Scientist: The target is a peptidoglycan binding-like domain protein from Streptomyces, and the site spans strands, loops and a helical patch.

Target sequence: MNPCDDYAAVETAAGTVWLPVCSGTDTTCELRWEHQGPEHKSPAALALQVSLNQCYNQGLTEDGYFGPVTEAALKRVQAQIGAFVDGVYGPFTRDAMLHAGTWGDERIRYNGPGGT

Starting nanobody: QVQLVESGGGLVQAGGSLRLSCAASGRTSSIVEVGWFRQAPGKERESVAAIYWNSGRTHYADSVKGRFTISRDNSKNTVYLQMNSLKPEDTAVYYCAAIAARGTGFRPGYQYWGQGTQVTVSS

The two are predicted to dock like this:
């Protein structure tokens, strides 16, 4: 599975959400600590951090660095939402979690490609 | 890539109305959402209203709900903000901004901005 390397605004029936993507607008990708390197920052990791903070109050620094603190926060959220607790953001966790909407403090579920 | 041009600002008496326009050009097929924002002197820019490009679903700030209406003319790539029952506290520079499907900056947010149009509401 390709690593997420960017973010996109994706329209759903409930609103527009910020999602990690690869290859332009493909939401089928993953984020994990090993993909980011010790000093590598990415817009995809930033979008995940924004959603973890806005939707799950994780208190992350929104710096685009997927490091041990971001991984730990993701594991806490995965446990809370009933996803597999591996600290890896992928399509299962993407669909199970709420994401930051583009309007105000909205928290919106993404139901996968072609979803509503 | 996407260019936005606002028009329709001006001076109006309290209780009056104005209609702002935001004309989009360039890669308009990539637009997902258009919003109106405003900034008064000495204050931070704030969201006023937004419209989703395809569905037409709208959002409003509480301070303008019931008085302002955002709408879109799909045939002209133009978004409007109808502002009724204007108050002196609505005085600000109004900006339209767009979100494209693929962002162009490091942080998520509105990536394309117009230059703004002044709205002044006298008491």

Colleague: All structures and outcomes here are computed, with no bench measurements. Numbering is sequential along each chain, not an antibody scheme. Replaced residues are the binder's, and the partners they touch are the target's.

Scientist: In CDR3, Ile99 rests against Trp18 and Thr102, and Gly105's backbone hydrogen-bonds to Tyr7. Does I99F+G105D retain, exceed or fall short of the starting binding?

Colleague: It is predicted to fall far short. No reliable pose emerges, so contacts cannot explain the loss.

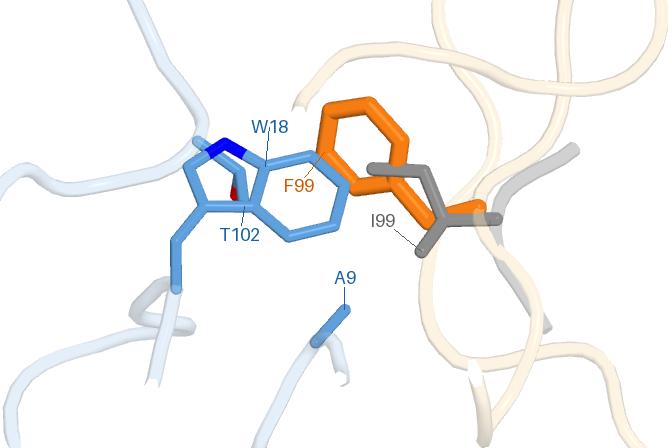
I99F near target Ala9, Trp18 and Thr102, with the old side chain gray, the new orange and the target blue. Throughout, dashed lines are the polar contacts of just the one model drawn; the text counts only contacts that most of the models share.

Scientist: His59 in CDR2 touches Trp103, and Phe106 in CDR3 covers Ser42, Pro43, Leu46 and Asp63. How does H59M+F106R alter the interaction?

Colleague: The prediction is enhanced, making this the incumbent, our best so far. Met59 keeps Trp103, while Arg106 trades its packing for a backbone hydrogen bond to Tyr7. Other CDR3 contacts disappear, so the reason is unclear.

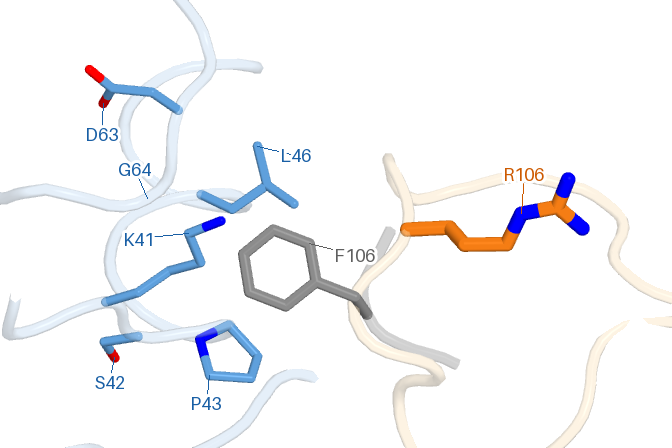
F106R near target Ser42, Pro43, Leu46 and Asp63.

Scientist: Tyr52 in CDR2 now lies against Glu11 and Thr16. Is Y52T an upgrade?

Colleague: Yes, a predicted upgrade, and it carries forward. Thr52 hydrogen-bonds to Glu11, and binder Ala101 regains a backbone bond with target Ala9. The shorter side chain may let the loops sit closer.

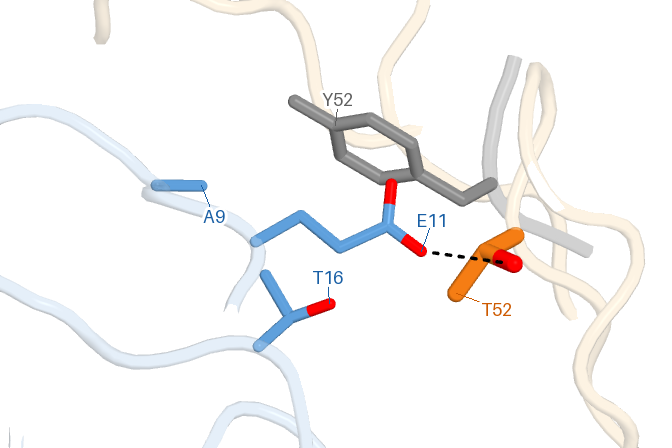
Y52T near target Ala9, Glu11 and Thr16.

Scientist: In CDR3, Arg102 salt-bridges Asp6 and touches Gly24, while Pro108 nestles among Tyr7, Trp18, Leu46, Ala47 and Val50. If the incumbent acquires R102K+P108L, which way does binding move?

Colleague: Downward, in the model. Leu108 keeps most of that packing, but Lys102 loses the bridge, perhaps lacking arginine's reach. Either replacement could be responsible.

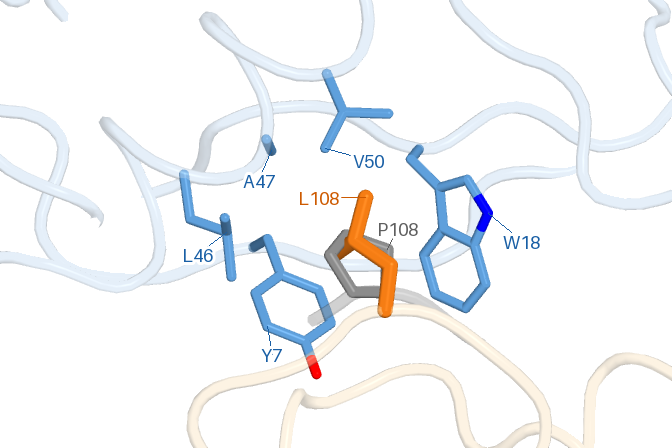
P108L near target Tyr7, Trp18, Leu46 and Val50.

Scientist: Ser55 in CDR2 hydrogen-bonds to Glu11. How does S55Y compare with the incumbent?

Colleague: It roughly retains predicted binding and is not adopted. Tyr55 spreads over Glu11, Thr12 and Ala13, and binder Asn54 bonds to Glu11, but these contacts bring no clear benefit.

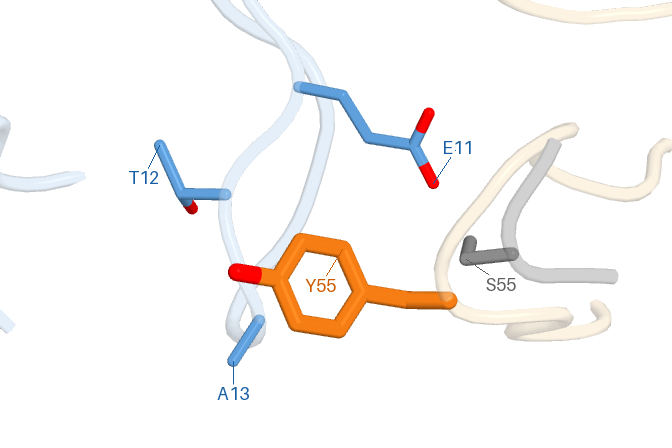
S55Y near target Glu11, Thr12 and Ala13.

Scientist: Arg102 holds Asp6 and Gly24. Arg107 salt-bridges Glu62, touches Val50 and bonds to Tyr7 through its backbone. What does R102Y+R107V do to the interaction?

Colleague: The modelled interaction is greatly diminished. Tyr102 meets Gly24 and Thr25, and Val107 keeps only the backbone bond. Removing both positive charges beside acidic partners is a plausible cause.

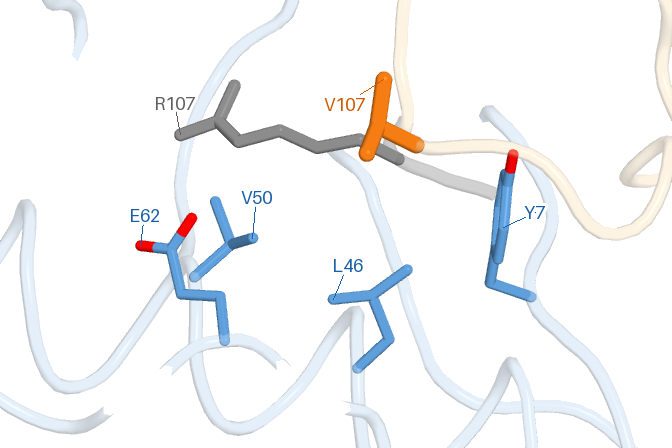
R107V near target Tyr7, Val50 and Glu62.

Scientist: Gly105 has no steady partner now, and Arg107 holds Tyr7, Val50 and Glu62. Is G105M+R107V an upgrade?

Colleague: No, a predicted downgrade. Met105 reaches Lys41, Ser42 and Pro43, but Val107 only grazes the target. The new packing may not repay the lost salt bridge.

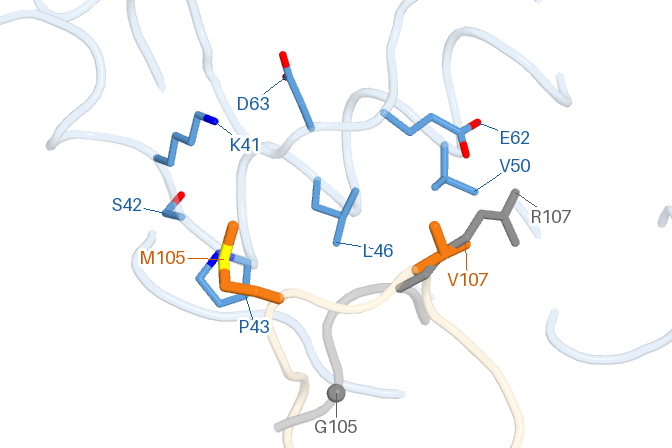
G105M+R107V near target Lys41, Ser42, Pro43 and Glu62.

Scientist: Met59 leans on Trp103. With the reversion M59H, where would binding go?

Colleague: Probably nowhere; the prediction stays flat, and Met59 remains. Histidine touches the same tryptophan, which suggests the earlier paired gain owed more to F106R.

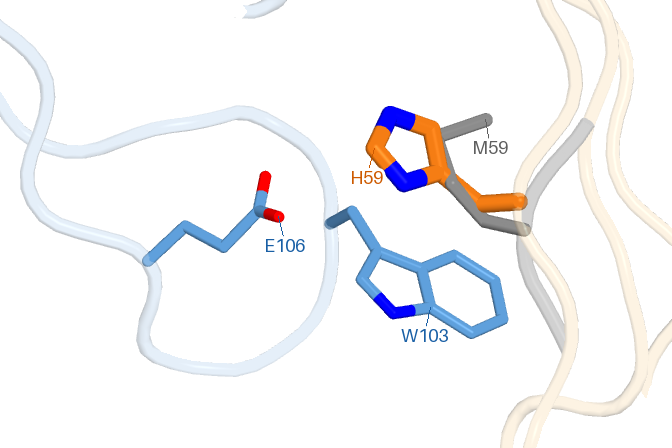
M59H near target Trp103 and Glu106.

Scientist: Arg102 pairs with Asp6 and touches Gly24. Does R102E match the incumbent?

Colleague: It falls short in the prediction. Glu102 loses both partners and merely brushes Tyr7, probably because Asp6 repels another negative charge.

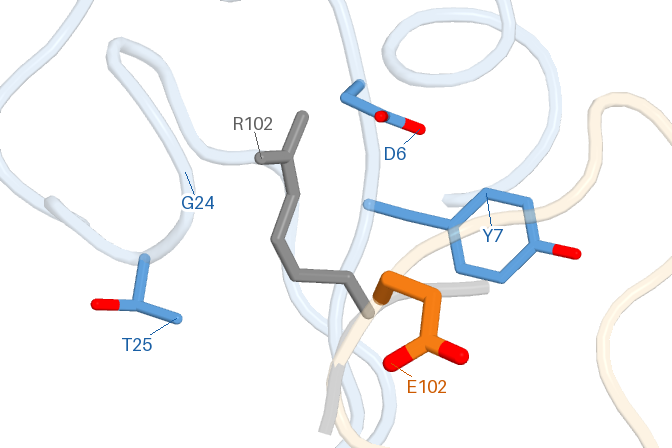
R102E near target Asp6, Tyr7 and Gly24.

Scientist: Ser55 bonds to Glu11, and Met59 touches Trp103. How does S55Y+M59F change the interaction?

Colleague: The computed interaction is greatly enhanced, and both replacements join the incumbent. Tyr55 again covers Glu11 through Ala13, while Phe59 spans Gly15, Trp103 and Glu106. Since S55Y alone is neutral, phenylalanine's broad ring probably supplies the gain, possibly with the tyrosine's help.

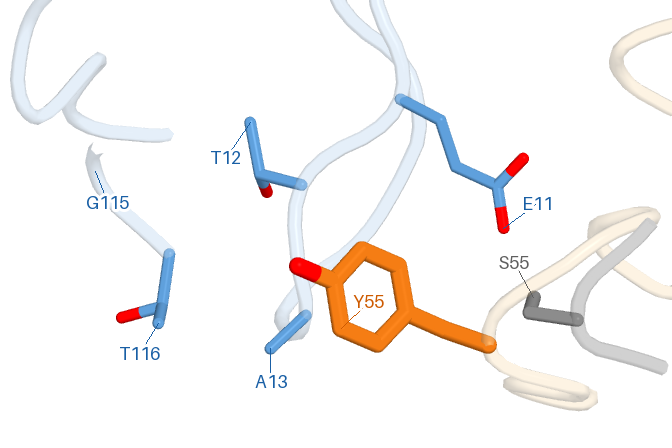
S55Y near target Glu11, Thr12 and Ala13.

Scientist: Tyr55 covers Glu11 through Ala13, and Arg102 now rests on Gly24 and Thr25 without its salt bridge. Is Y55R+R102L an upgrade?

Colleague: No, the model gives a downgrade. Leu102 keeps both partners. Arg55 keeps the backbone bond to Glu11 but no longer lies against it, and binder Thr52 leaves target Gly15, so CDR2 may fit less snugly.

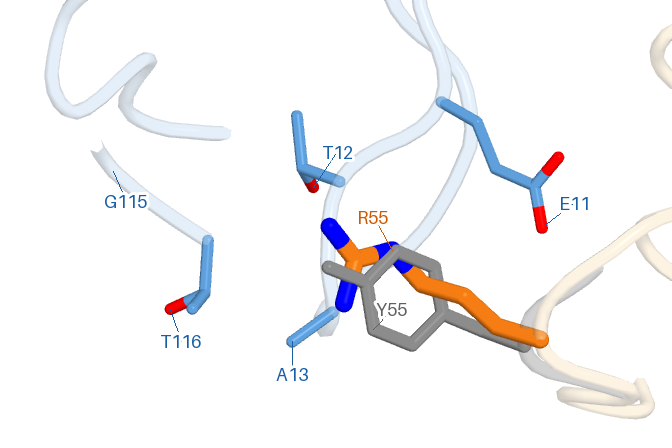
Y55R near target Glu11, Thr12 and Ala13.

Scientist: Phe59 spans Gly15, Trp103 and Glu106, and Arg106's backbone bonds to Tyr7. Which way would F59P+R106L move binding?

Colleague: Downward, by prediction. Leu106 preserves the bond, but Pro59 reaches only Trp103. Lost aromatic coverage is a likely cause, and proline may also strain the binder's strand.

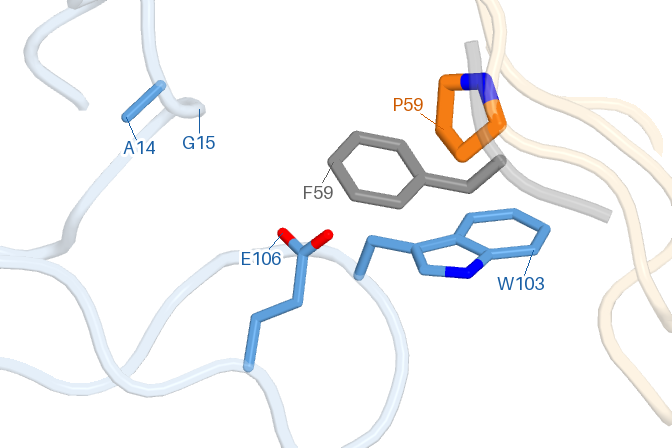
F59P near target Gly15, Trp103 and Glu106.

Scientist: Trp53 in CDR2 skims Glu11, and Ile99 sits against Trp18 and Thr102. Does W53M+I99Y exceed, retain or fall short of the incumbent's binding?

Colleague: It is expected to fall far short. Met53 remains peripheral, and Tyr99 keeps both partners, even bonding to Thr102's backbone. Contacts don't explain this, though a ring may suit that space poorly.

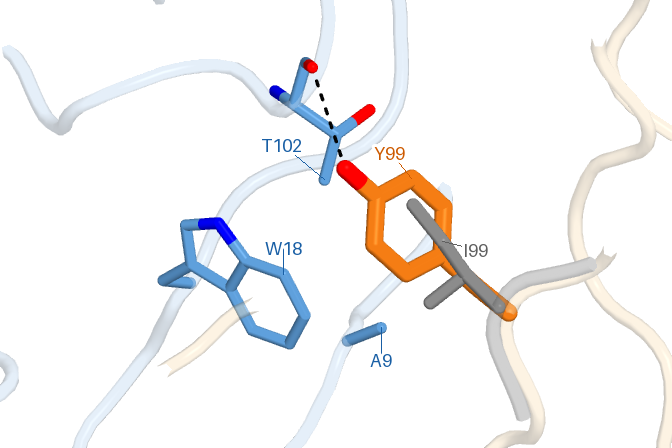
I99Y near target Ala9, Trp18 and Thr102.

Scientist: Ile99 and Pro108 share Trp18, with Ile99 also touching Thr102 and Pro108 touching Tyr7 and Leu46. How does I99H+P108S affect the interaction?

Colleague: It is sharply diminished in the model. His99 keeps its partners, but Ser108 scarcely reaches Trp18. Two more polar residues probably cover this hydrophobic patch poorly.

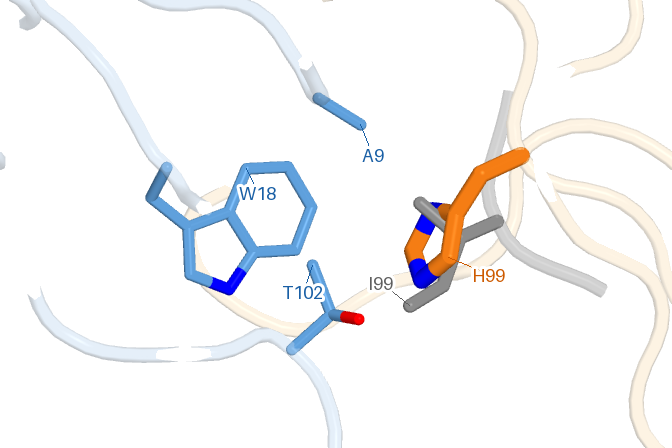
I99H near target Ala9, Trp18 and Thr102.

Scientist: Glu33 in CDR1 hydrogen-bonds to Thr16 and Thr102, and Arg57 in CDR2 touches Ala14 and bonds to its backbone. Is E33M+R57L an upgrade?

Colleague: No, a large predicted downgrade. Met33 makes only glancing contact, and Leu57 simply leans on Ala14. Neither side chain can replace those hydrogen bonds, which likely explains the drop.

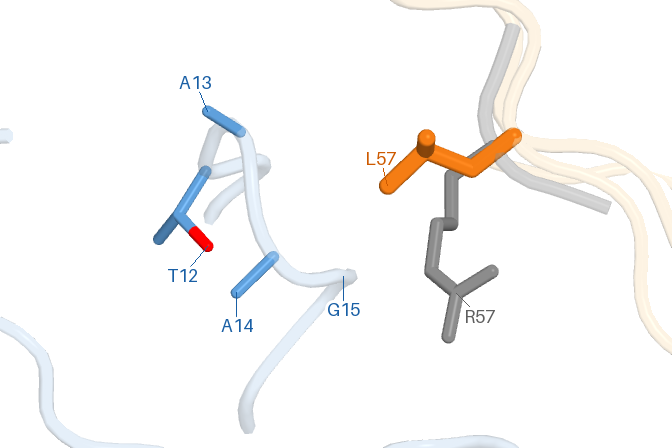
R57L near target Ala13, Ala14 and Gly15.

Scientist: Arg57 grips Ala14, and Pro108 meets Tyr7, Trp18 and Leu46. If the incumbent takes R57E+P108T, where does binding go?

Colleague: Steeply downward, the model suggests. Glu57 cannot donate a hydrogen bond to Ala14's carbonyl. Thr108 keeps Trp18 and makes a backbone bond to Tyr7, but loses Leu46. Both changes may contribute.

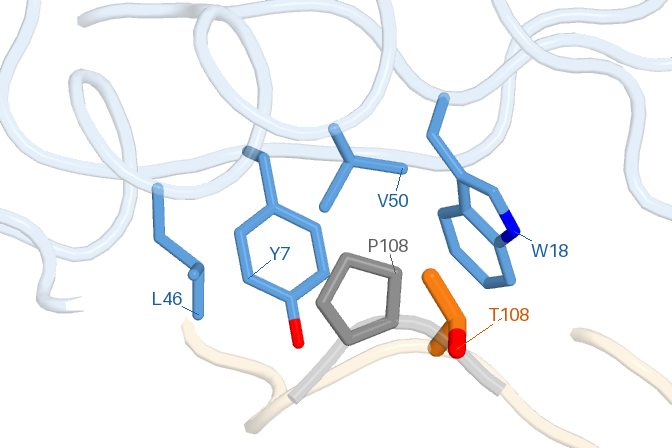
P108T near target Tyr7, Trp18 and Leu46.

Scientist: Tyr55 covers Glu11 through Ala13, while Thr104 in CDR3 has no lasting contact. How does Y55L+T104L measure up?

Colleague: Its predicted binding falls short. Leu104 finds no partner, Leu55 loses Ala13, and binder Thr52 again leaves target Gly15. Leucine may cover this loop less well than tyrosine.

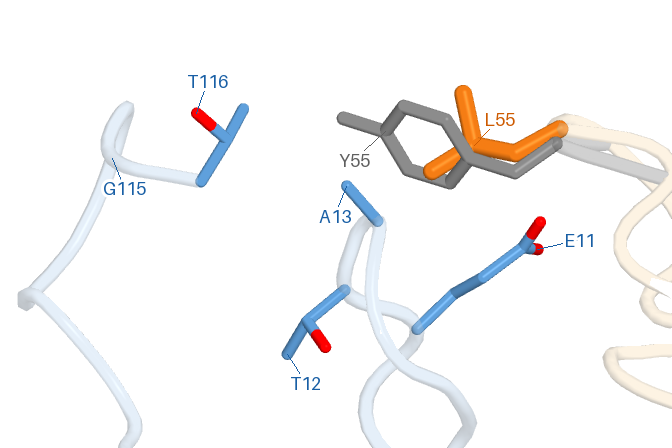
Y55L near target Glu11, Thr12 and Ala13.

Scientist: Arg106's backbone bonds to Tyr7, and Pro108 touches Tyr7, Trp18 and Leu46. How does R106M+P108L alter the interaction?

Colleague: The predicted interaction is enhanced, and both are kept. Met106 settles against Ser42, Pro43 and Leu46, Leu108 adds Val50, and binder Thr104 takes up a backbone bond to Tyr7. Together they probably cover the hydrophobic helical patch better, though the credit cannot be divided.

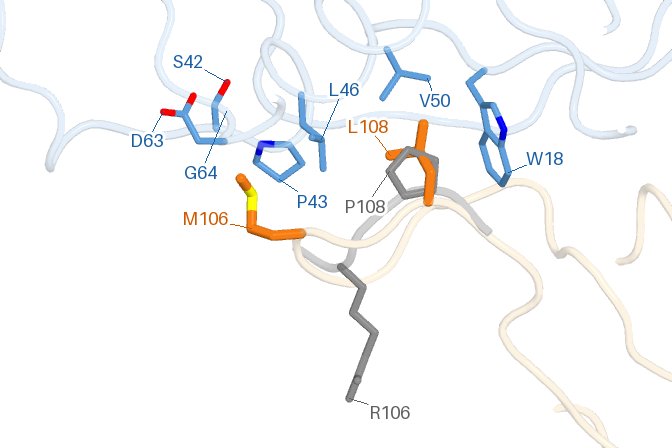
R106M+P108L near target Trp18, Pro43, Leu46 and Val50.

Scientist: Which design is best overall?

Colleague: That one, carrying Y52T+S55Y+H59F+F106M+P108L relative to the start. It has a confidently modelled interface and far better predicted binding.

Final sequence: QVQLVESGGGLVQAGGSLRLSCAASGRTSSIVEVGWFRQAPGKERESVAAITWNYGRTFYADSVKGRFTISRDNSKNTVYLQMNSLKPEDTAVYYCAAIAARGTGMRLGYQYWGQGTQVTVSS

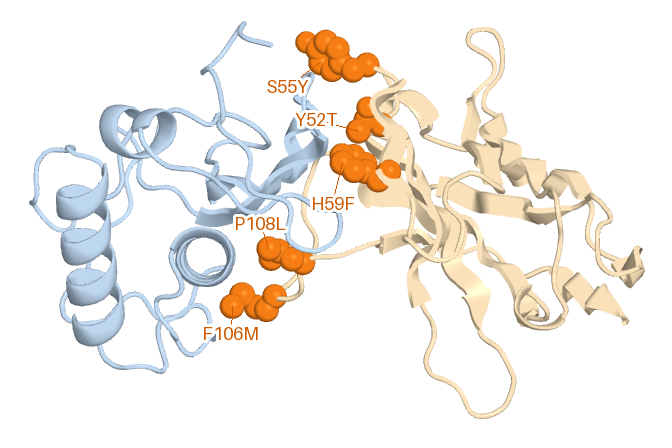
The final complex, with the target pale blue, the binder pale orange and side chains that differ from the start as orange spheres.

Scientist: What does this target want from a binder?

Colleague: The predictions favor hydrophobic, nonaromatic side chains in CDR3: Ile99 against target Trp18, and Met106 with Leu108 over the helical patch around target Leu46. In CDR2 they favor small, polar Thr52 beside target Glu11, and aromatic Phe59 against target Trp103, accompanied by Tyr55. They also favor keeping binder Glu33 and Arg57 for hydrogen bonds, and binder Arg102 and Arg107 near the target's acidic residues, although their salt bridges are absent from the final model.

They disfavor a negative charge at binder position 102. On less certain evidence from paired replacements, they also disfavor rings at 99, small polar residues at 108, proline at 59, valine at 107 and losing the hydrogen-bonding side chains at 33 and 57.